The target is HK97 gp10 family phage protein from an Actinomycetota bacterium, shown here as a sequence that may be one domain of it.

Target sequence: MDDPREYENLGPTEQAALRAWIEVAMKPAGRVGPSTSYVMKHDFEAAGGFYVSNGAFKGAMLDAGYKPVKRSDQNWRFRQRPTNKHADGYSYYHPLPNDNGPGVRKFKDLAEQVRAGRAS

Starting binder, the first working design: MTKEEAEEELIKRIASYIKENRFPSDEEMAEMIELIKIAGNEKLLPVVQPILQFMEARAKEKK

Modelled complex:
């Protein structure tokens, strides 16, 4: 559950989706971020992502080019900071921006119509 | 188009939008939803939304 090689157990599409989320949700930084891999995997899941183990998330971070501060730790920290400023001290609850713009609202409406259309 | 082809195309599009720092058009968003339907991988729909949400916010706050 904490082995970074668990990333290899995700299918290629799941790997790519997790990597895309990491790319947009955070950026490299000089200082060590306060969130561990365990917190950040929950941020991904809470944002709408699928379940990933702590190990799978650690593997995704390695694949994205991040290096853990201390490899012997079970839960890894990295030199990164969240892209969303509202999440800086609170990222494990609400990693997403507070407001959706018109583009995201339109995507959500289309996605909901597709889900409802399958039912109707 | 096969389920695997639809998944690969979806991922390629998302990667390109991120790399180009470009938010997809309305038509491109509708096309992504169609690709998700063809792929049949229901895990993808809820994960694409937060990616787009971050991208839109980044475009607003770029300085």

Every structure and every outcome below is computed; no effect has been tested at the bench, so read each one as a model's prediction.

## Design 1: four swaps on two helices

Q: A15K is on the binder's helix 1; L45F, V47T and Q49L are on helix 3. A15 has no steady contact. L45 packs against the target's F107, A111 and R115, V47 against A17, F44 and G49, and Q49 against F107 and K108. Do the swaps help?

A: No, the design is inferior by the score, and the starting binder remains the working design. The model finds no settled placement for it, so there are no new contacts to read. Polar T47 may suit A17 and F44 less well than V47 does, but four swaps came together.

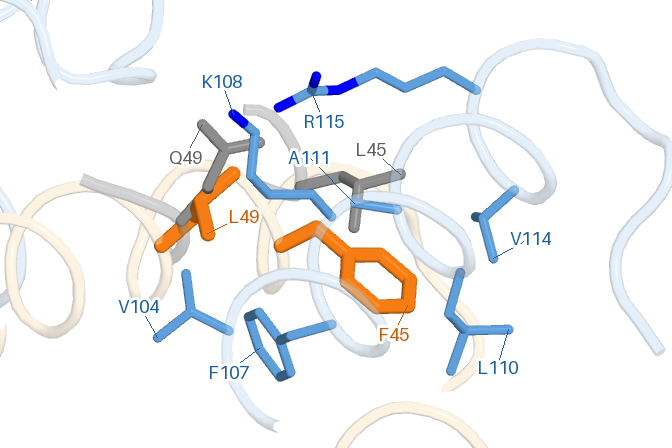
L45F and Q49L near the target's F107, K108 and A111, with old side chains in gray, new ones in orange and target residues in blue. In every panel, a dashed line is a polar contact in that particular model; the text counts only contacts that most of the models share.

## Design 2: D26E, I33L and Q53N

Q: On helix 2, D26 only grazes the target's K106, while I33 packs on F107 and L110. On helix 3, Q53 packs on L96, P97, N100 and V104, and hydrogen-bonds to N100 and the backbone of P97. What happens when all three change?

A: The combination is predicted to be very harmful, so the working design stays. Its docking is too uncertain to give contacts. N53 is shorter than Q53 and may not reach the same partners, though the other swaps could share the blame.

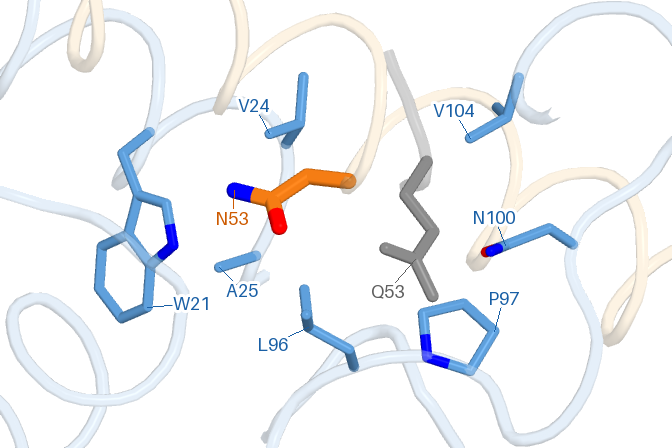
Q53N laid onto the earlier design's pose, near the target's L96, P97, N100 and V104.

## Design 3: E8Q, A15R and M29Q

Q: E8 and A15, both on helix 1, have no steady target contact. M29, on helix 2, packs on the target's G103. Is a more polar set of side chains useful here?

A: It is superior by the score and becomes the working design. Q29 packs on G103 and F107 and hydrogen-bonds to the backbone of V104, a bond M29 could not make with its side chain. R15 sits near the like-charged R19, and Q8 still touches nothing steadily. The binder also shifts on the target, so the gain cannot be pinned on one swap.

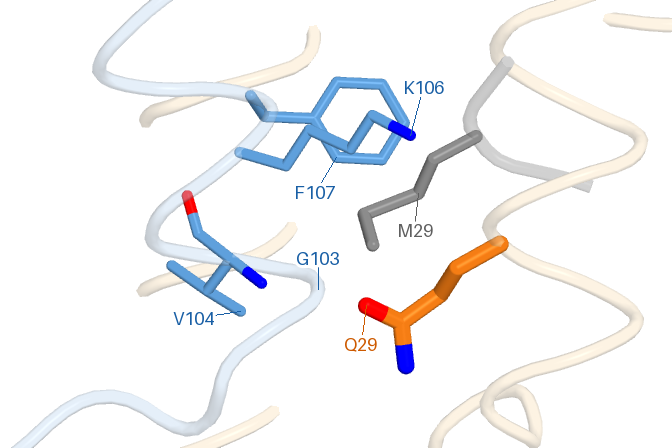
M29Q near the target's G103, V104, K106 and F107.

## Design 4: I33L and P50G

Q: I33 now packs on the target's K106, F107 and L110, and P50, on helix 3, packs on A47 and P95. What do a reshaped aliphatic side chain and a glycine do?

A: The pair is predicted to be very helpful, and it is carried forward. L33 leaves K106 and packs on F107, L110, A111 and V114, a mostly greasy patch that plausibly suits leucine. G50 merely grazes A47. Elsewhere, the binder's D26 gains a salt bridge with K106. The two swaps are not separated.

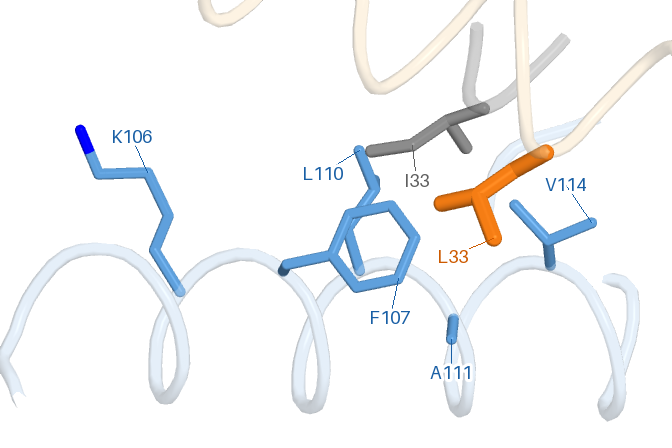
I33L near the target's K106, F107, L110, A111 and V114.

## Design 5: E7D, I14K, A57M and K60M

Q: E7 packs on and hydrogen-bonds to the target's T13. The other three have only slight contacts: I14 with A20, A57 with N84, and K60 with G101. Can these positions on helices 1 and 3 take new side chains?

A: Not in this combination, which is far inferior by the score; the working design is unchanged. No reliable docked arrangement emerges. D7 is shorter than E7 and may lose T13, but nothing here isolates that swap.

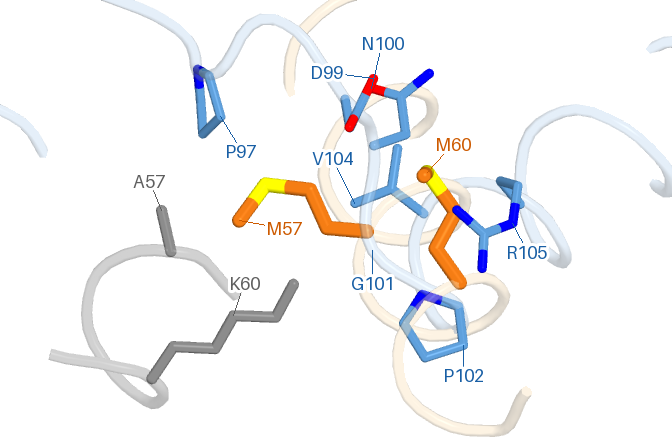
A57M and K60M laid onto the earlier design's pose, near the target's P97, N100, G101 and V104.

## Design 6: I18F, F23N, Q29Y and E61M

Q: I18 packs on the target's A20, E23 and V24, F23 on G103 and V104, and Q29 on F107. E61, in the binder's C-terminal loop, packs on N84 and K85 and hydrogen-bonds to the backbone of K85. How does the combination fare?

A: It is predicted to be very harmful and is set aside. The model cannot settle where the binder sits. One plausible cost is E61's hydrogen bond, which methionine is poorly suited to replace, but any of the four swaps may matter.

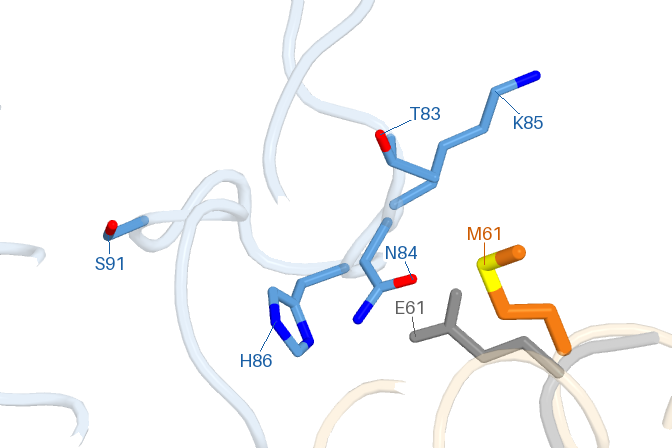
E61M near the target's T83, N84, K85 and H86.

## Design 7: R15K and F54P

Q: R15 now packs on the target's A20 and forms a salt bridge with E23, despite the nearby R19. F54, on helix 3, packs on W21, V24, A25, N84 and P95. Does the binder accept lysine and proline?

A: The result is far inferior by the score, and the working design stands. Its position on the target is left unresolved. Proline tends to disrupt a helix, which may be the problem at 54, although R15K was changed alongside it.

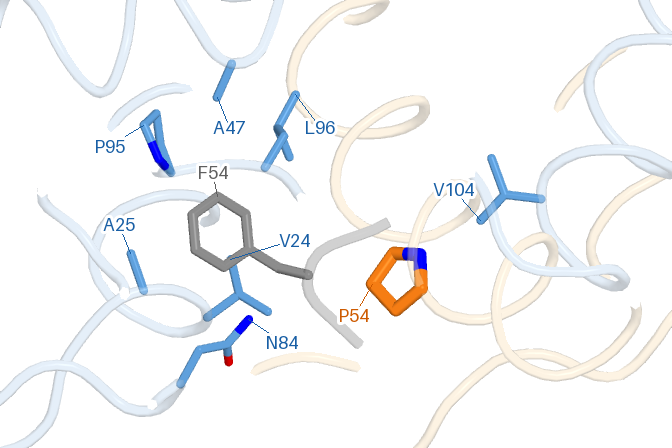
F54P laid onto the earlier design's pose, near the target's V24, A25, N84 and P95.

## Design 8: I18L, A30R, Q53M and R58Q

Q: I18 packs on the target's A20, E23 and V24, while A30 only brushes L110. Q53 hydrogen-bonds to N100, and R58 lightly touches V24, T83 and N84. What changes at the interface?

A: These swaps are together predicted to be very harmful, so none is kept. L18 loses E23, and R30 still only brushes L110. M53 packs on P95 and V104 without the bond to N100, while Q58 gains hydrogen bonds to T83 and the backbone of V24. Losing a polar partner at 53 may outweigh those gains, but the swaps are not separated.

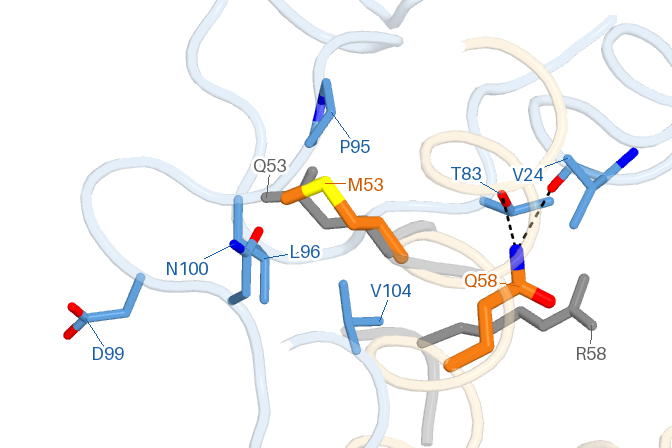
Q53M and R58Q near the target's V24, T83, P95, N100 and V104.

## Design 9: P46R and F54Q

Q: P46, on helix 3, packs on the target's G48. F54 packs on W21, V24, A25, N84 and P95. Can a polar side chain replace the aromatic ring?

A: The pair is superior by the score and becomes the working design. R46 still packs on G48. Q54 keeps V24 and P95 and hydrogen-bonds to W21 and the backbone of Y93. Those polar contacts may repay the lost packing, though P46R could contribute too.

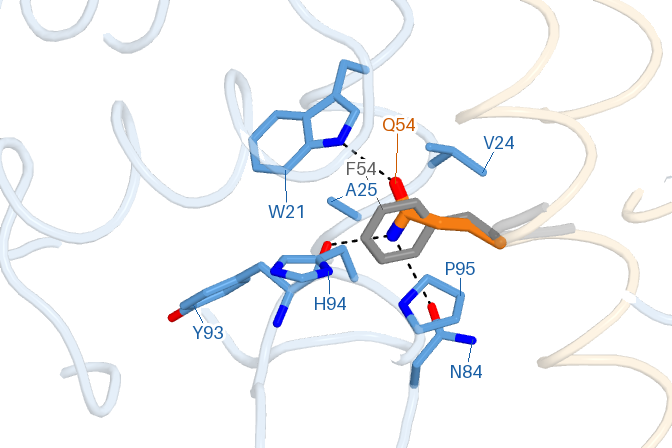
F54Q near the target's W21, V24, Y93 and P95.

## Design 10: R15K and R46E

Q: R15 packs on the target's A20 and forms a salt bridge with E23; R46 packs on G48. Is a positive charge at 15 enough, and does the sign matter at 46?

A: The design is far inferior by the score, leaving the working design in place. K15 has no steady contact, while E46 still packs on G48. Positive charge alone may not replace R15's reach to E23, but R46E was not tested apart from it.

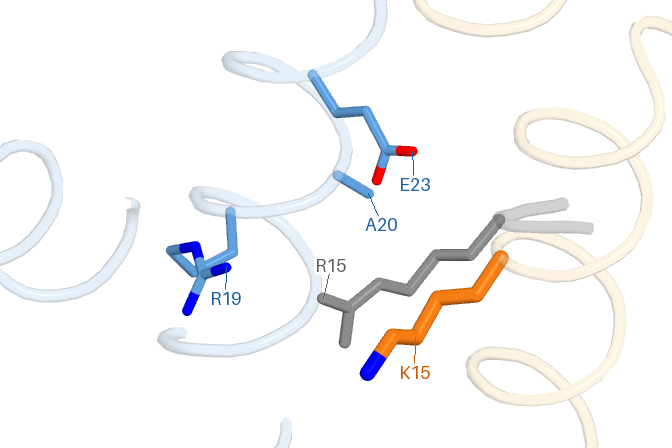
R15K near the target's R19, A20 and E23.

## Design 11: V47T and Q53N

Q: V47 packs on the target's A17, F44 and F50. Q53 packs on P95 and V104 and hydrogen-bonds to the backbone of L96 and D99. Will smaller or more polar replacements do?

A: They are predicted to be harmful, and the working design is kept. T47 packs only on A17, and N53 only on V104, without the hydrogen bonds. N53's shorter side chain is a likely reason, but T47's lost packing is another candidate.

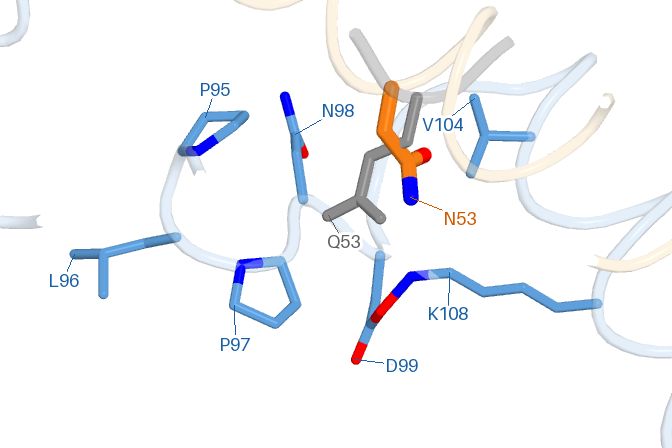
Q53N near the target's P95, L96, D99 and V104.

## Design 12: L33F and E56Y

Q: L33 packs on the target's F107, L110, A111 and V114. E56, on helix 3, packs on G101, G103 and V104 and hydrogen-bonds to the backbone of all three. Do aromatic rings serve as well?

A: They are inferior by the score, so neither is carried forward. F33 packs only on L110, and Y56 only on G101. Losing E56's hydrogen bonds probably hurts, though L33's lost packing may as well.

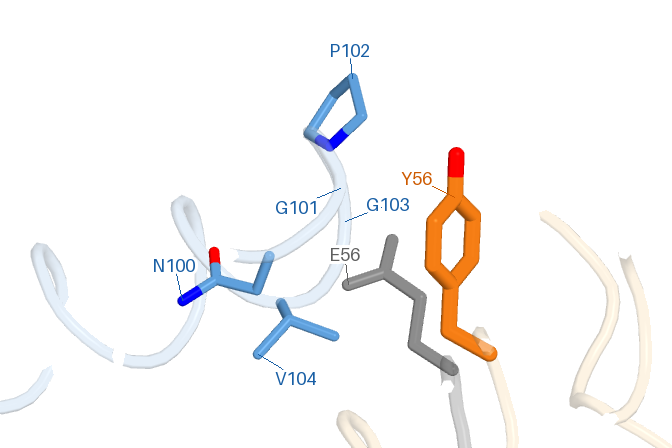
E56Y near the target's G101, P102, G103 and V104.

## Design 13: I18V and E56I

Q: I18 packs on the target's A20, E23 and V24; E56 packs on and hydrogen-bonds to the backbone of G101, G103 and V104. What if both become other aliphatic residues?

A: The change is predicted to be very harmful, and the working design holds. V18 loses A20. I56 packs only on V104, and its side chain cannot hydrogen-bond, a plausible cost that the pairing leaves unproven.

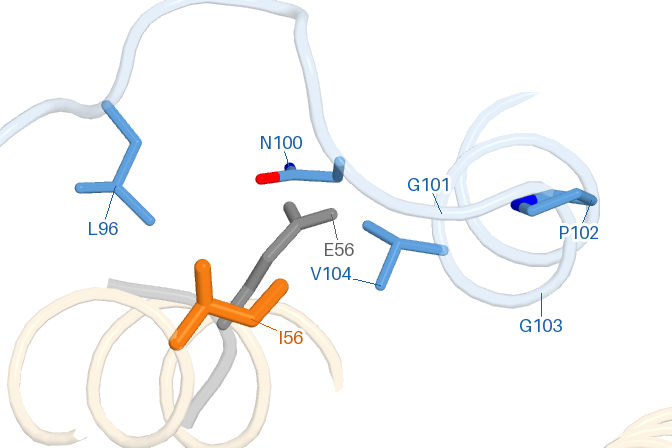
E56I near the target's G101, P102, G103 and V104.

## Design 14: R15E and R58A

Q: R15 packs on the target's A20 and forms a salt bridge with E23. R58 packs on T83 and hydrogen-bonds to the backbone of V24. What if both positive charges go?

A: The binder becomes far inferior by the score, and the swaps are dropped. E15 just grazes A16, while A58 hydrogen-bonds to N84 through its own backbone. A negative charge at 15 would tend to repel E23, a likely contributor alongside R58's lost contacts.

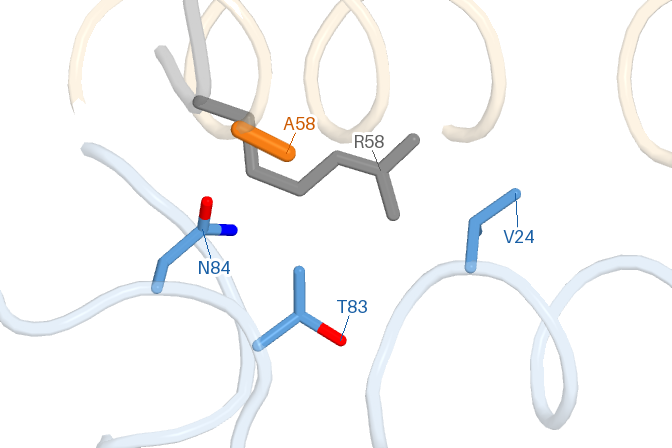
R58A near the target's V24, T83 and N84.

## Design 15: R46P and Q54P

Q: R46 packs on the target's G48. Q54 packs on V24 and P95 and hydrogen-bonds to W21 and the backbone of Y93. Can helix 3 take prolines at both positions?

A: The two are predicted to be very harmful, and the working design does not change. No dependable placement results. Because P46 was present in earlier working designs, suspicion falls on helix-disrupting P54, without proof.

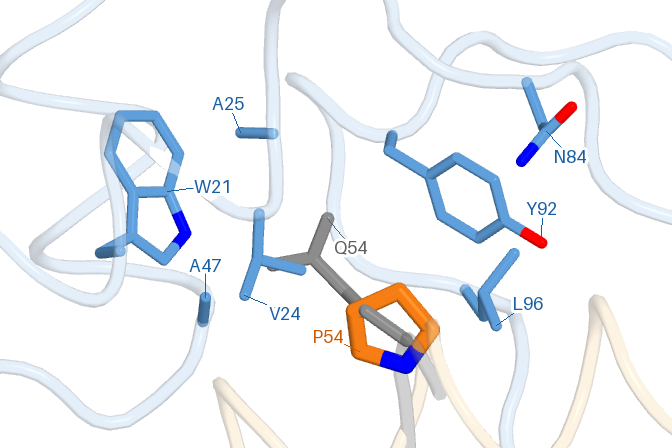
Q54P near the target's W21, V24, A25 and L96.

## Design 16: L33A, K43Q, L45D and Q53R

Q: L33 packs on the target's F107, L110, A111 and V114. K43 packs on E14 and F50 and forms a salt bridge with E14. L45 packs on A111, and Q53 packs on P95 and V104 and hydrogen-bonds to the backbone of L96 and D99. Do the four swaps pay together?

A: They are superior by the score and become the working design. A33 keeps A111 and V114, Q43 keeps only F50, and D45 touches nothing steadily. R53 packs on P95, L96, P97 and N100 and hydrogen-bonds to N100 and the backbone of A47 and L96. Its longer side chain may explain the gain, but the swaps are not separated.

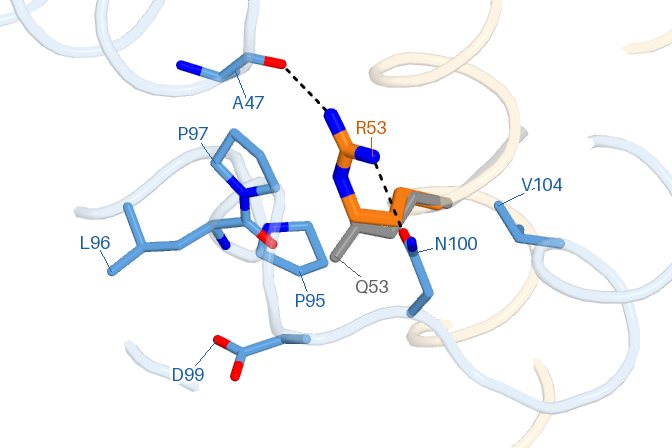
Q53R near the target's A47, P95, L96, P97 and N100.

## Design 17: A33E and Q54L

Q: A33 packs on the target's A111 and V114. Q54 packs on V24, A25, H94 and P95 and hydrogen-bonds to the backbone of Y93. Does a charge at 33 or a greasy side chain at 54 fit?

A: The pair is inferior by the score, so the working design remains. E33 packs on F107 and A111, and L54 on V24, A25 and P95. Leucine's side chain cannot replace the bond to Y93, a plausible loss, but E33 may also be at fault.

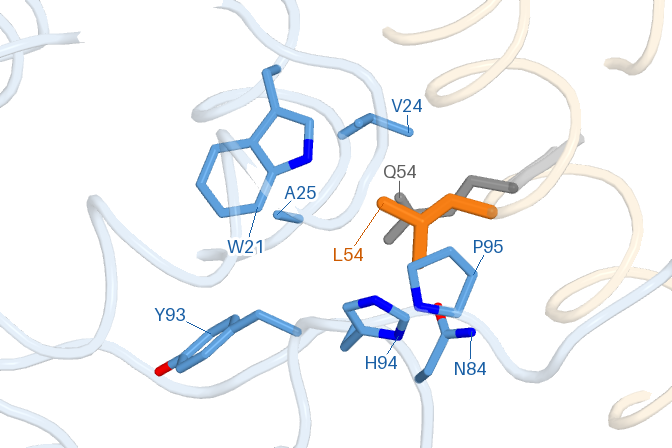
Q54L near the target's V24, A25, Y93, H94 and P95.

## Design 18: R15H and E61M

Q: R15 packs on the target's A20 and forms a salt bridge with E23. E61 packs on K85 and hydrogen-bonds to its backbone. Are histidine and methionine adequate stand-ins?

A: They are predicted to be very harmful, and the working design is retained. H15 still packs on A20 and hydrogen-bonds to E23; M61 packs on K85 but loses the hydrogen bond. That loss may matter, although the surviving contacts do not fully explain so large a drop.

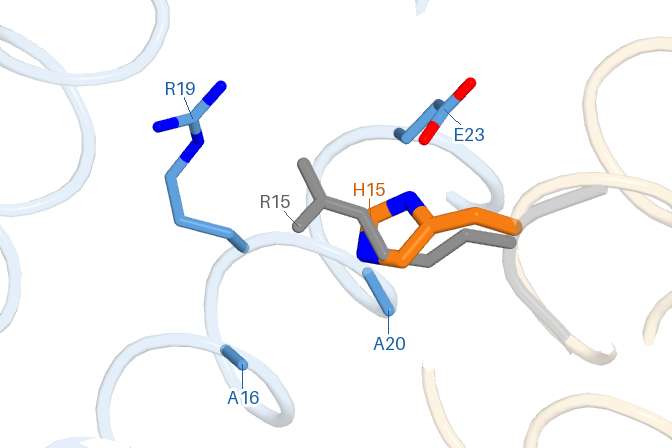
R15H near the target's A16, R19, A20 and E23.

## The best design

The best overall is the working design set by design 16, which is predicted to be far superior to the starting binder: MTKEEAEQELIKRIRSYIKENRFPSDEEQAEMAELIKIAGNEQLDRVVQGILRQMEARAKEKK

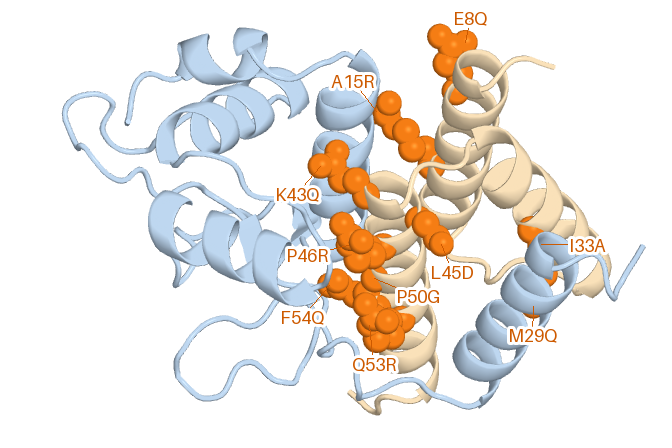
The whole final complex, with the target in pale blue, the binder in pale orange and the side chains that differ from the start as orange spheres.

## What this target wants from a binder

The predictions favor a binder that combines greasy packing with well-placed polar side chains. On helix 1, they favor arginine at 15, beside the target's A20 and E23, and isoleucine at 18, against A20, E23 and V24. Every replacement tried at either position fell in a far inferior design, though always with companions.

Helix 3 carries much of the polar contact. Position 53 favors a long side chain that can hydrogen-bond around L96 and N100; asparagine and methionine appeared only in inferior designs. Glutamate at 56 suits the backbone of G101, G103 and V104 better than tyrosine or isoleucine appears to. Glutamine at 54 looks suitable, while proline there is best avoided. Arginine at 58 and glutamate at 61 also seem worth keeping, as does valine at 47, beside A17 and F44.

On helix 2, position 33 accepts leucine or alanine near A111 and V114; phenylalanine and glutamate came only with losses. Because swaps were always tested in groups, these are preferences to try first, not settled rules.